# Mutating a minibinder against a Nocardia YiiD domain protein

The starting design is a 63-residue minibinder that lays three strands across its target, a YiiD C-terminal domain-containing protein from Nocardia, with a helix adding contacts near the target's end. All structures here are computed, and every verdict on binding comes from a predicted rating of the interface, not a measurement.

Target: MPKSPPALAELPERQLIEVINAGIEHTIPPMHGLGIHLVELTARRAVAVAPLAGNANHLGTMYAATIFGAAEMLGGALFFPRFDPQRYYPTVKSLQIDYHRPATSDIRATAEFDDATWARLPVELAAAGKVEFVLAAKVTDDTGTVVATTSGIYQIRSR

Starting design: MRRLLKRYAHRLKVDGADGNIYDATAYPLIVQDPRGRVGVVTSLLYEQSDETAEEHIRRILAQ

Predicted complex (target, then binder):
């Protein structure tokens, strides 16, 4: 009997993360080279990390672009658990970052859809063939202190 | 095309909800719309598929 393999969005979380991180390595080598990678991904929440090692200046603080990259990639990552890449693609329109404190450890960048956005995206995308959303992210150090925050405007568009 | 297929290919074994294990290759591809906006899409090609890797990538990029 023929088997029915899963669509990309139907992969278990661990394997979806594996595929996305491999994609970053192949398509965005500078981001991979900084050690930025996804560690959690559900339909509502994404978390990426980046190491201090290799990203610190002589004062032991993380390079601002590494912090930015960890936060920026989350909007694109959140596309994959819900939306079909054969029909749609994600893109970033703009992102504002505020740096609150030096990052002196490995970091975690976290983003989560609020309820209204989560509910609106598939409906509006189906109706209009495109949708725009705002995504906030927090970047924390190893003590849980917020070192940076972002607000990004992302789009999902028909291919 | 053959060199690009090797560079972009990521092989994995996928756990299906049916309890089966599937051999797959993931292809992370950059797409660009007519206004120059860029996105990354990832597609899976399963070994049991009748498509070759070249046919799969051509189909994905043509969308």
């Amino acid at each position: 009997m023929p088997k029915s393999p899963p669509a990309l969005a139907e992969l278990p979380e661990r394997q979806l993360i594996e595929v996305i991180n491999a994609g970053i390595e192949h398509t965005i080598p500078p981001m991979h080279g900084l050690g930025i990678h996804l560690v959690e991904l559900t339909a509502r929440r994404a978390v990426a990390v980046a190491p201090l090692a290799g990203n610190a200046n002589h004062l032991g603080t993380m390079y601002a672009a590494t912090i930015f990259g960890a936060a920026e990639m989350l909007g694109g990552a959140l596309f994959f658990p819900r939306f079909d890449p054969q029909r749609y693609y994600p893109t970033v329109k703009s992102l504002q970052i505020d740096y609150h404190r030096p990052a002196t450890s490995d970091i975690r960048a976290t983003a989560e859809f609020d309820d209204a956005t989560w509910a609106r995206l598939p409906v509006e995308l189906a109706a209009a063939g495109k949708v725009e959303f705002v995504l906030a992210a927090k970047v924390t150090d190893d003590t849980g202190t917020v070192v940076a925050t972002t607000s990004g405007i992302y789009q999902i568009r028909s291919r | 095309m053959r060199r690009l297929l090797k560079r972009y290919a990521h092989r994995l074994k996928v756990d299906g909800a049916d309890g089966n294990i599937y051999d797959a290759t993931a292809y992370p591809l950059i797409v660009q719309d007519p206004r120059g906006r860029v996105g990354v899409v990832t597609s899976l090609l399963y070994e049991q598929s009748d498509e070759t890797a070249e046919e799969h990538i051509r189909r994905i990029l043509a969308q």

Binder strands 1 and 2 cover the target's helical stretch from R14 to T27, while strand 3 reaches target L8, L11 and Y89. Each design is compared with the template, the best design so far, initially this one.

## N20D

Problem: What happens when binder N20, in strand 2, becomes aspartate?

Solution: The modelled interaction gets much weaker, and the binder can no longer be placed reliably. N20 only grazes target K3, so contacts do not explain this. The new negative charge may be unwelcome near target E10.

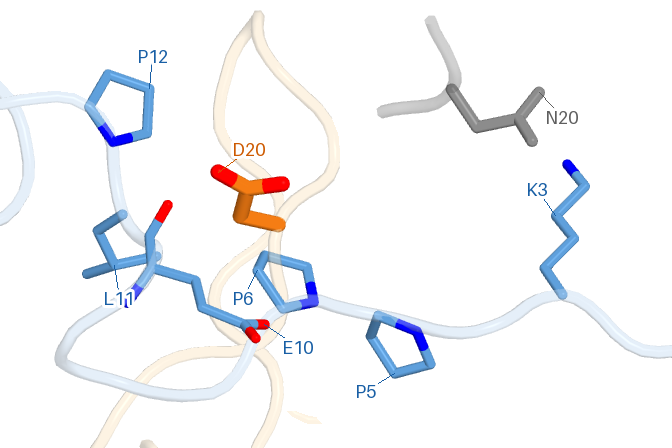
N20D laid onto the earlier pose near target K3, P5 and E10, with the old side chain gray, the new orange and target residues blue. The close-ups each come from a single predicted structure, whose polar contacts are dashed; only those that persist from model to model count as bonds in the text.

## R37K

Problem: Can lysine replace arginine in strand 3?

Solution: Predicted binding holds steady. R37 hydrogen-bonds to target Q155 but sits near the like-charged target R157; K37 merely brushes target T91, V92 and K93. Losing a bond and easing a repulsion may cancel out.

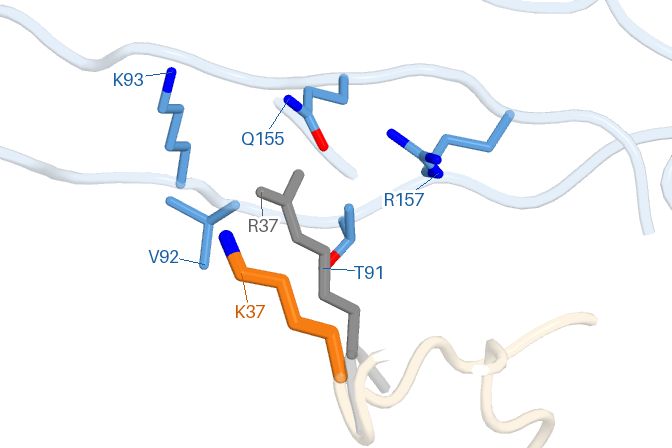
R37K with target T91, K93, Q155 and R157.

## H10S

Problem: What does serine do in place of strand 1's histidine?

Solution: It is predicted to diminish binding, and the pose becomes uncertain. H10 hydrogen-bonds to target E18 and rests against target A22. Serine is probably too short to do both.

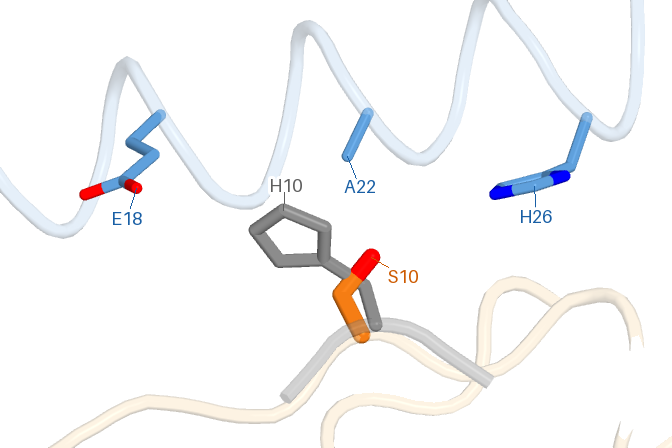
H10S with target E18, A22 and H26.

## V38A

Problem: Does trimming this strand 3 valine matter?

Solution: The modelled interaction is essentially unchanged. Both residues hydrogen-bond to target T91 through the backbone, which alanine supplies as well as valine.

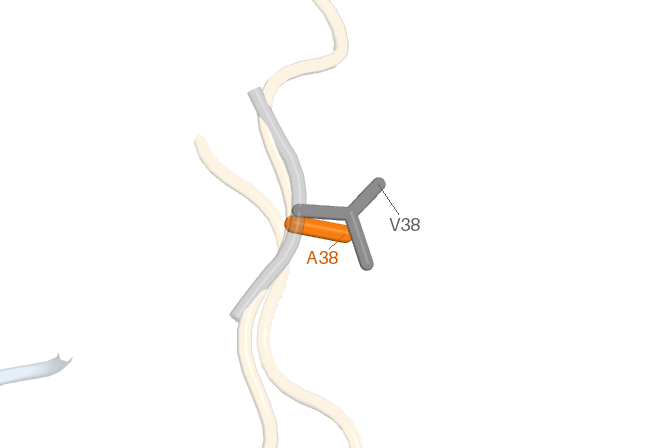
V38A, with no target residue close enough to draw.

## A9Q

Problem: How does a longer, polar side chain fare here in strand 1?

Solution: Predicted binding stays level. Either residue only skims target H26. Elsewhere, binder D33 loses its salt bridge to target R157 and binder R37 its hydrogen bond to target Q155, suggesting that neither link is essential.

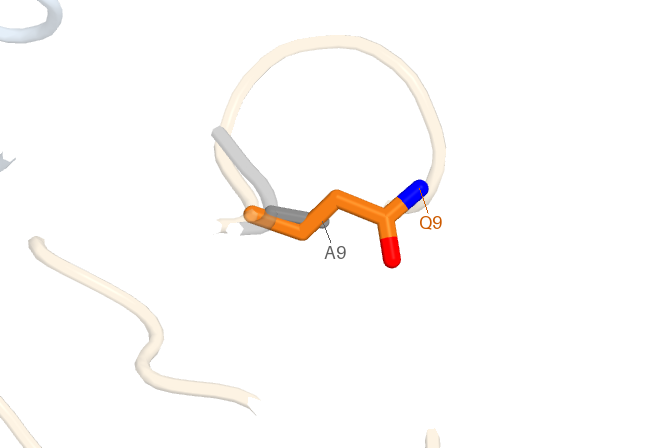
A9Q, with no target residue within drawing range.

## Y8F

Problem: What follows from removing this strand 1 tyrosine's hydroxyl?

Solution: Little changes in predicted binding. Both rings lie against target H26, so the hydroxyl appears dispensable.

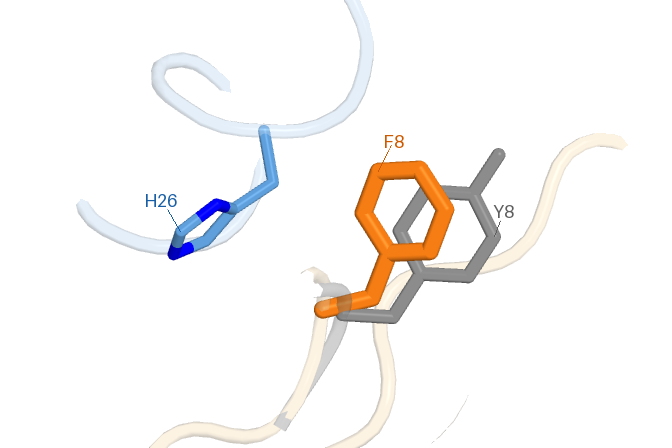
Y8F beside target H26.

## Q63R

Problem: What if the binder ends in arginine?

Solution: The modelled interaction stays about the same. Q63 touches target Q86 and R159, hydrogen-bonding to the latter; R63 keeps only the contact with R159. That bond seems to contribute little.

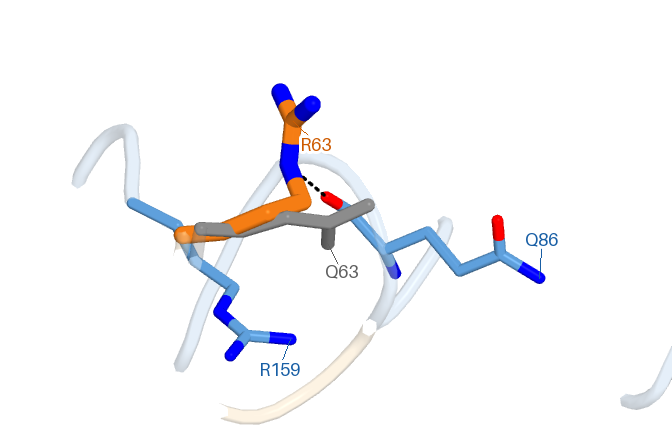
Q63R with target Q86 and R159.

## R7A

Problem: What comes of shortening this strand 1 arginine to alanine?

Solution: The mutation is predicted to boost binding greatly, and this design becomes the template. R7 makes a backbone hydrogen bond to target H26, whereas A7 has no lasting contact.

The interface shifts around it. Binder Y8 gains contact with target T27 and binder L12 with target Q15, while binder R2 approaches the like-charged target R159. Binder K13 and D15 lose backbone bonds to target Q15, and binder Y22 stops pressing against target K3. Removing the long, charged side chain may let the binder settle better, though the contacts give no clear cause.

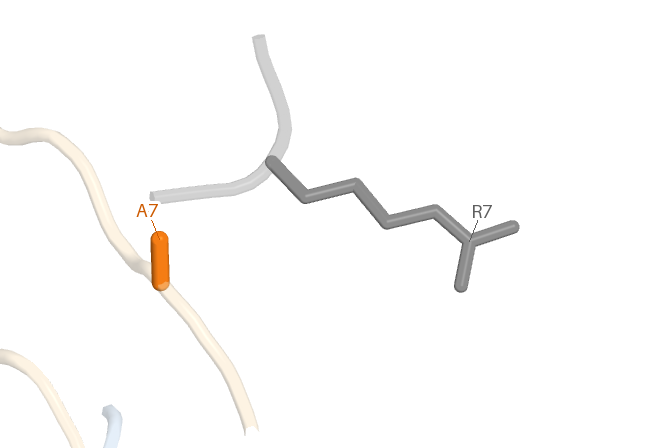
R7A with the old binder laid onto the new pose and no target residue close enough to draw.

## L44M

Problem: Can methionine stand in for leucine in strand 3?

Solution: The modelled interaction gets weaker. Both side chains meet target L8 and L11, so the contacts do not explain the loss. Branched leucine may fit this greasy patch more snugly than flexible methionine.

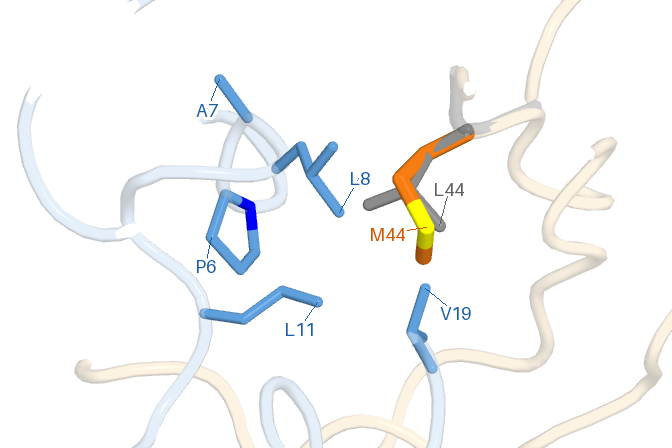
L44M with target L8, L11 and V19.

## T42V

Problem: What if this strand 3 threonine trades its hydroxyl for a methyl?

Solution: Binding is predicted to diminish sharply. T42 touches target L8, and V42 adds target V19 and F80. Elsewhere, binder Y8 loses target T27, binder L12 loses target E18, and binder D15 loses a hydrogen bond to target Q15, although binder K13 and Y22 gain contacts. The extra hydrophobic contact may come at the cost of the overall fit.

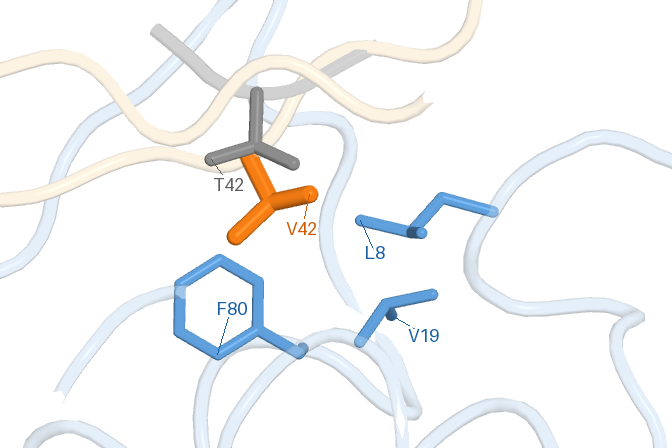
T42V with target L8, V19 and F80.

## R59A

Problem: What does alanine do at this position in the binder's helix?

Solution: Predicted binding hardly moves. In the template, R59 has no persistent target contact, and neither does A59. Binder I60 loses touch with target Q86 at no evident cost.

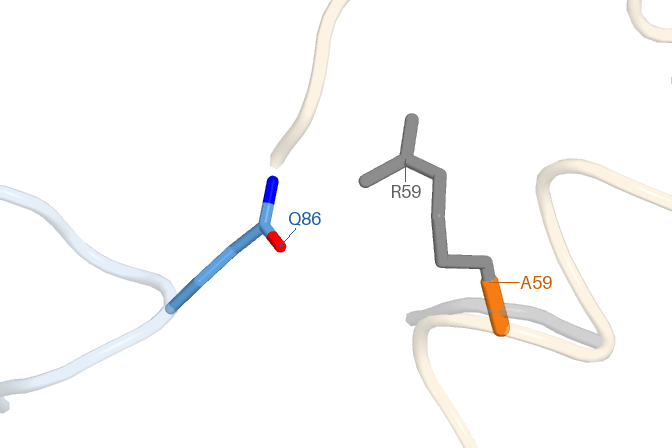
R59A near target Q86.

## V40T

Problem: How does a hydroxyl in place of a methyl fare here in strand 3?

Solution: The modelled interaction weakens. Both residues make a backbone hydrogen bond to target R159, but only valine nestles against target T27. That nonpolar contact probably matters.

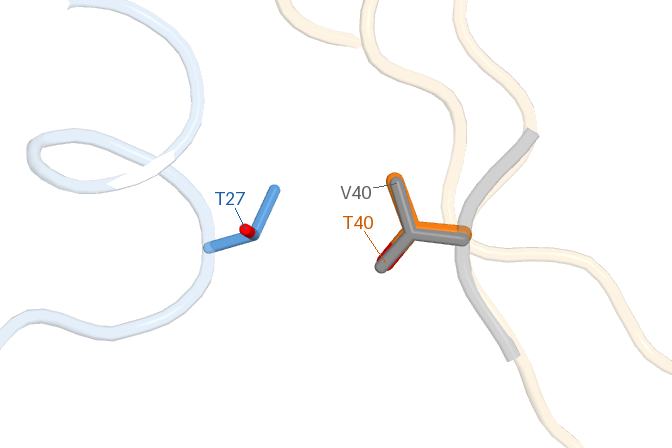
V40T beside target T27.

## P28F

Problem: What happens when strand 2's proline becomes phenylalanine?

Solution: The modelled interaction gets much stronger, giving a new template that carries both R7A and P28F. P28 touches only target G23, while F28 spreads over target V19, A22, G23 and H26. Small alanine and glycine leave a shallow hollow on the helix, which the ring plausibly fills. Binder T42 also gains target P85, and binder R2 moves away from target R159.

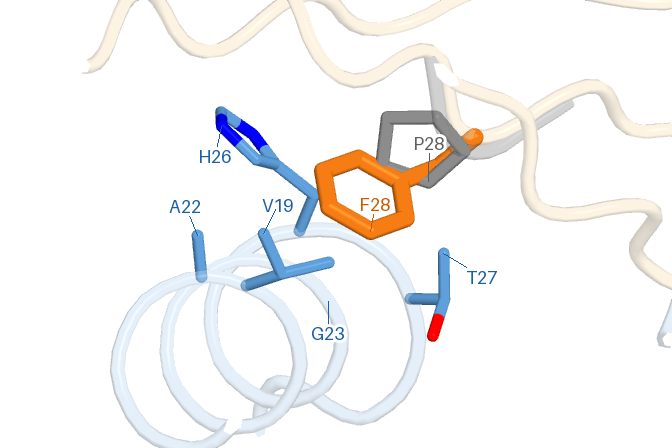
P28F with target V19, A22, G23, H26 and T27.

## A26R

Problem: What does arginine do in place of this strand 2 alanine?

Solution: It is predicted to diminish binding severely, leaving no dependable pose. Binder A26 sits against target V19, near target L8 and L11. A long, charged side chain probably cannot fit among these hydrophobic neighbours.

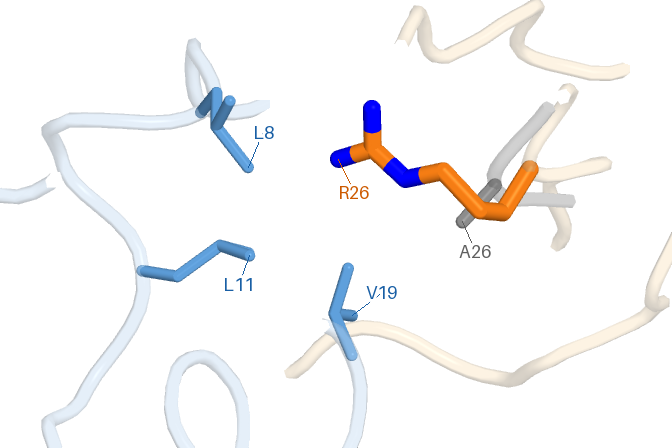
A26R with target L8, L11 and V19.

## V41Q

Problem: Can glutamine take over from this strand 3 valine?

Solution: Predicted binding is much as before. V41 leans on target Q86 and R159; Q41 keeps the R159 contact and hydrogen-bonds to Q86. Binder T42 gains a backbone bond to target Q86 but loses target P85, binder Q63 loses its bond to target Q86, and binder R2 again nears target R159. The exchanges appear to balance.

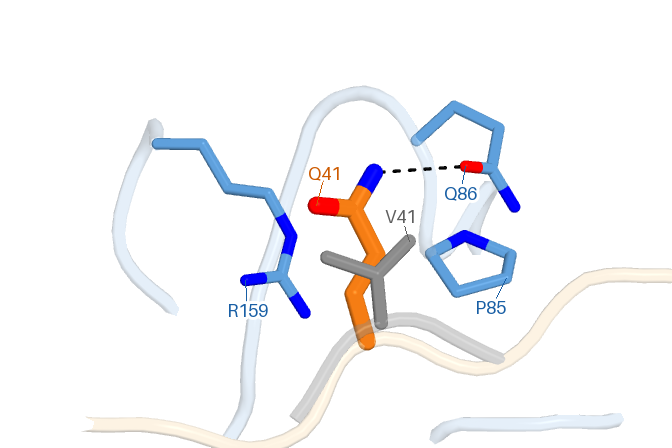
V41Q with target P85, Q86 and R159.

## R2W

Problem: What does tryptophan do in the binder's opening loop?

Solution: The modelled interaction is no stronger or weaker to speak of. R2 scarcely reaches target R159, while W2 lies against it, apparently adding little. The template stays.

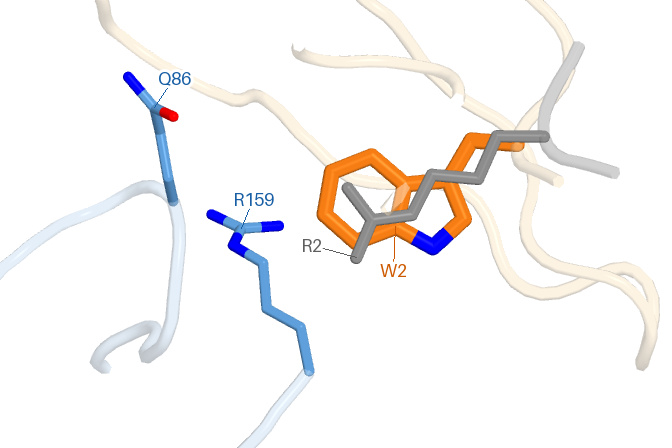
R2W with target Q86 and R159.

## The resulting design

The best design carries R7A and P28F. Its interface is confidently modelled, and it is predicted to bind far more strongly than the starting design.

Final design: MRRLLKAYAHRLKVDGADGNIYDATAYFLIVQDPRGRVGVVTSLLYEQSDETAEEHIRRILAQ

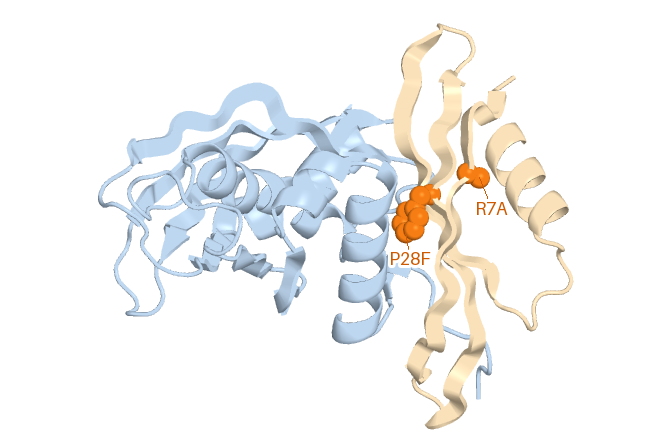
The final complex, with the target pale blue, the binder pale orange and the changed side chains as orange spheres.

## What this target wants

The predictions favor close coverage of the target helix from E18 to T27. On the binder, that means phenylalanine at 28 over target A22 and G23, small alanine at 26 against target V19, histidine at 10 reaching target E18, and valine at 40 against target T27. Either tyrosine or phenylalanine serves at binder position 8, beside target H26. Around target L8 and L11, the models prefer binder T42 and L44, and at binder position 7 they prefer alanine to arginine.

Binder positions 2, 9, 37, 38, 41, 59 and 63 tolerate the mutations tried, without predicted gain. The predictions argue against aspartate at 20, serine at 10, arginine at 26, threonine at 40, valine at 42 and methionine at 44. Even similar-looking side chains can diminish predicted binding, and extra contacts alone do not ensure a boost.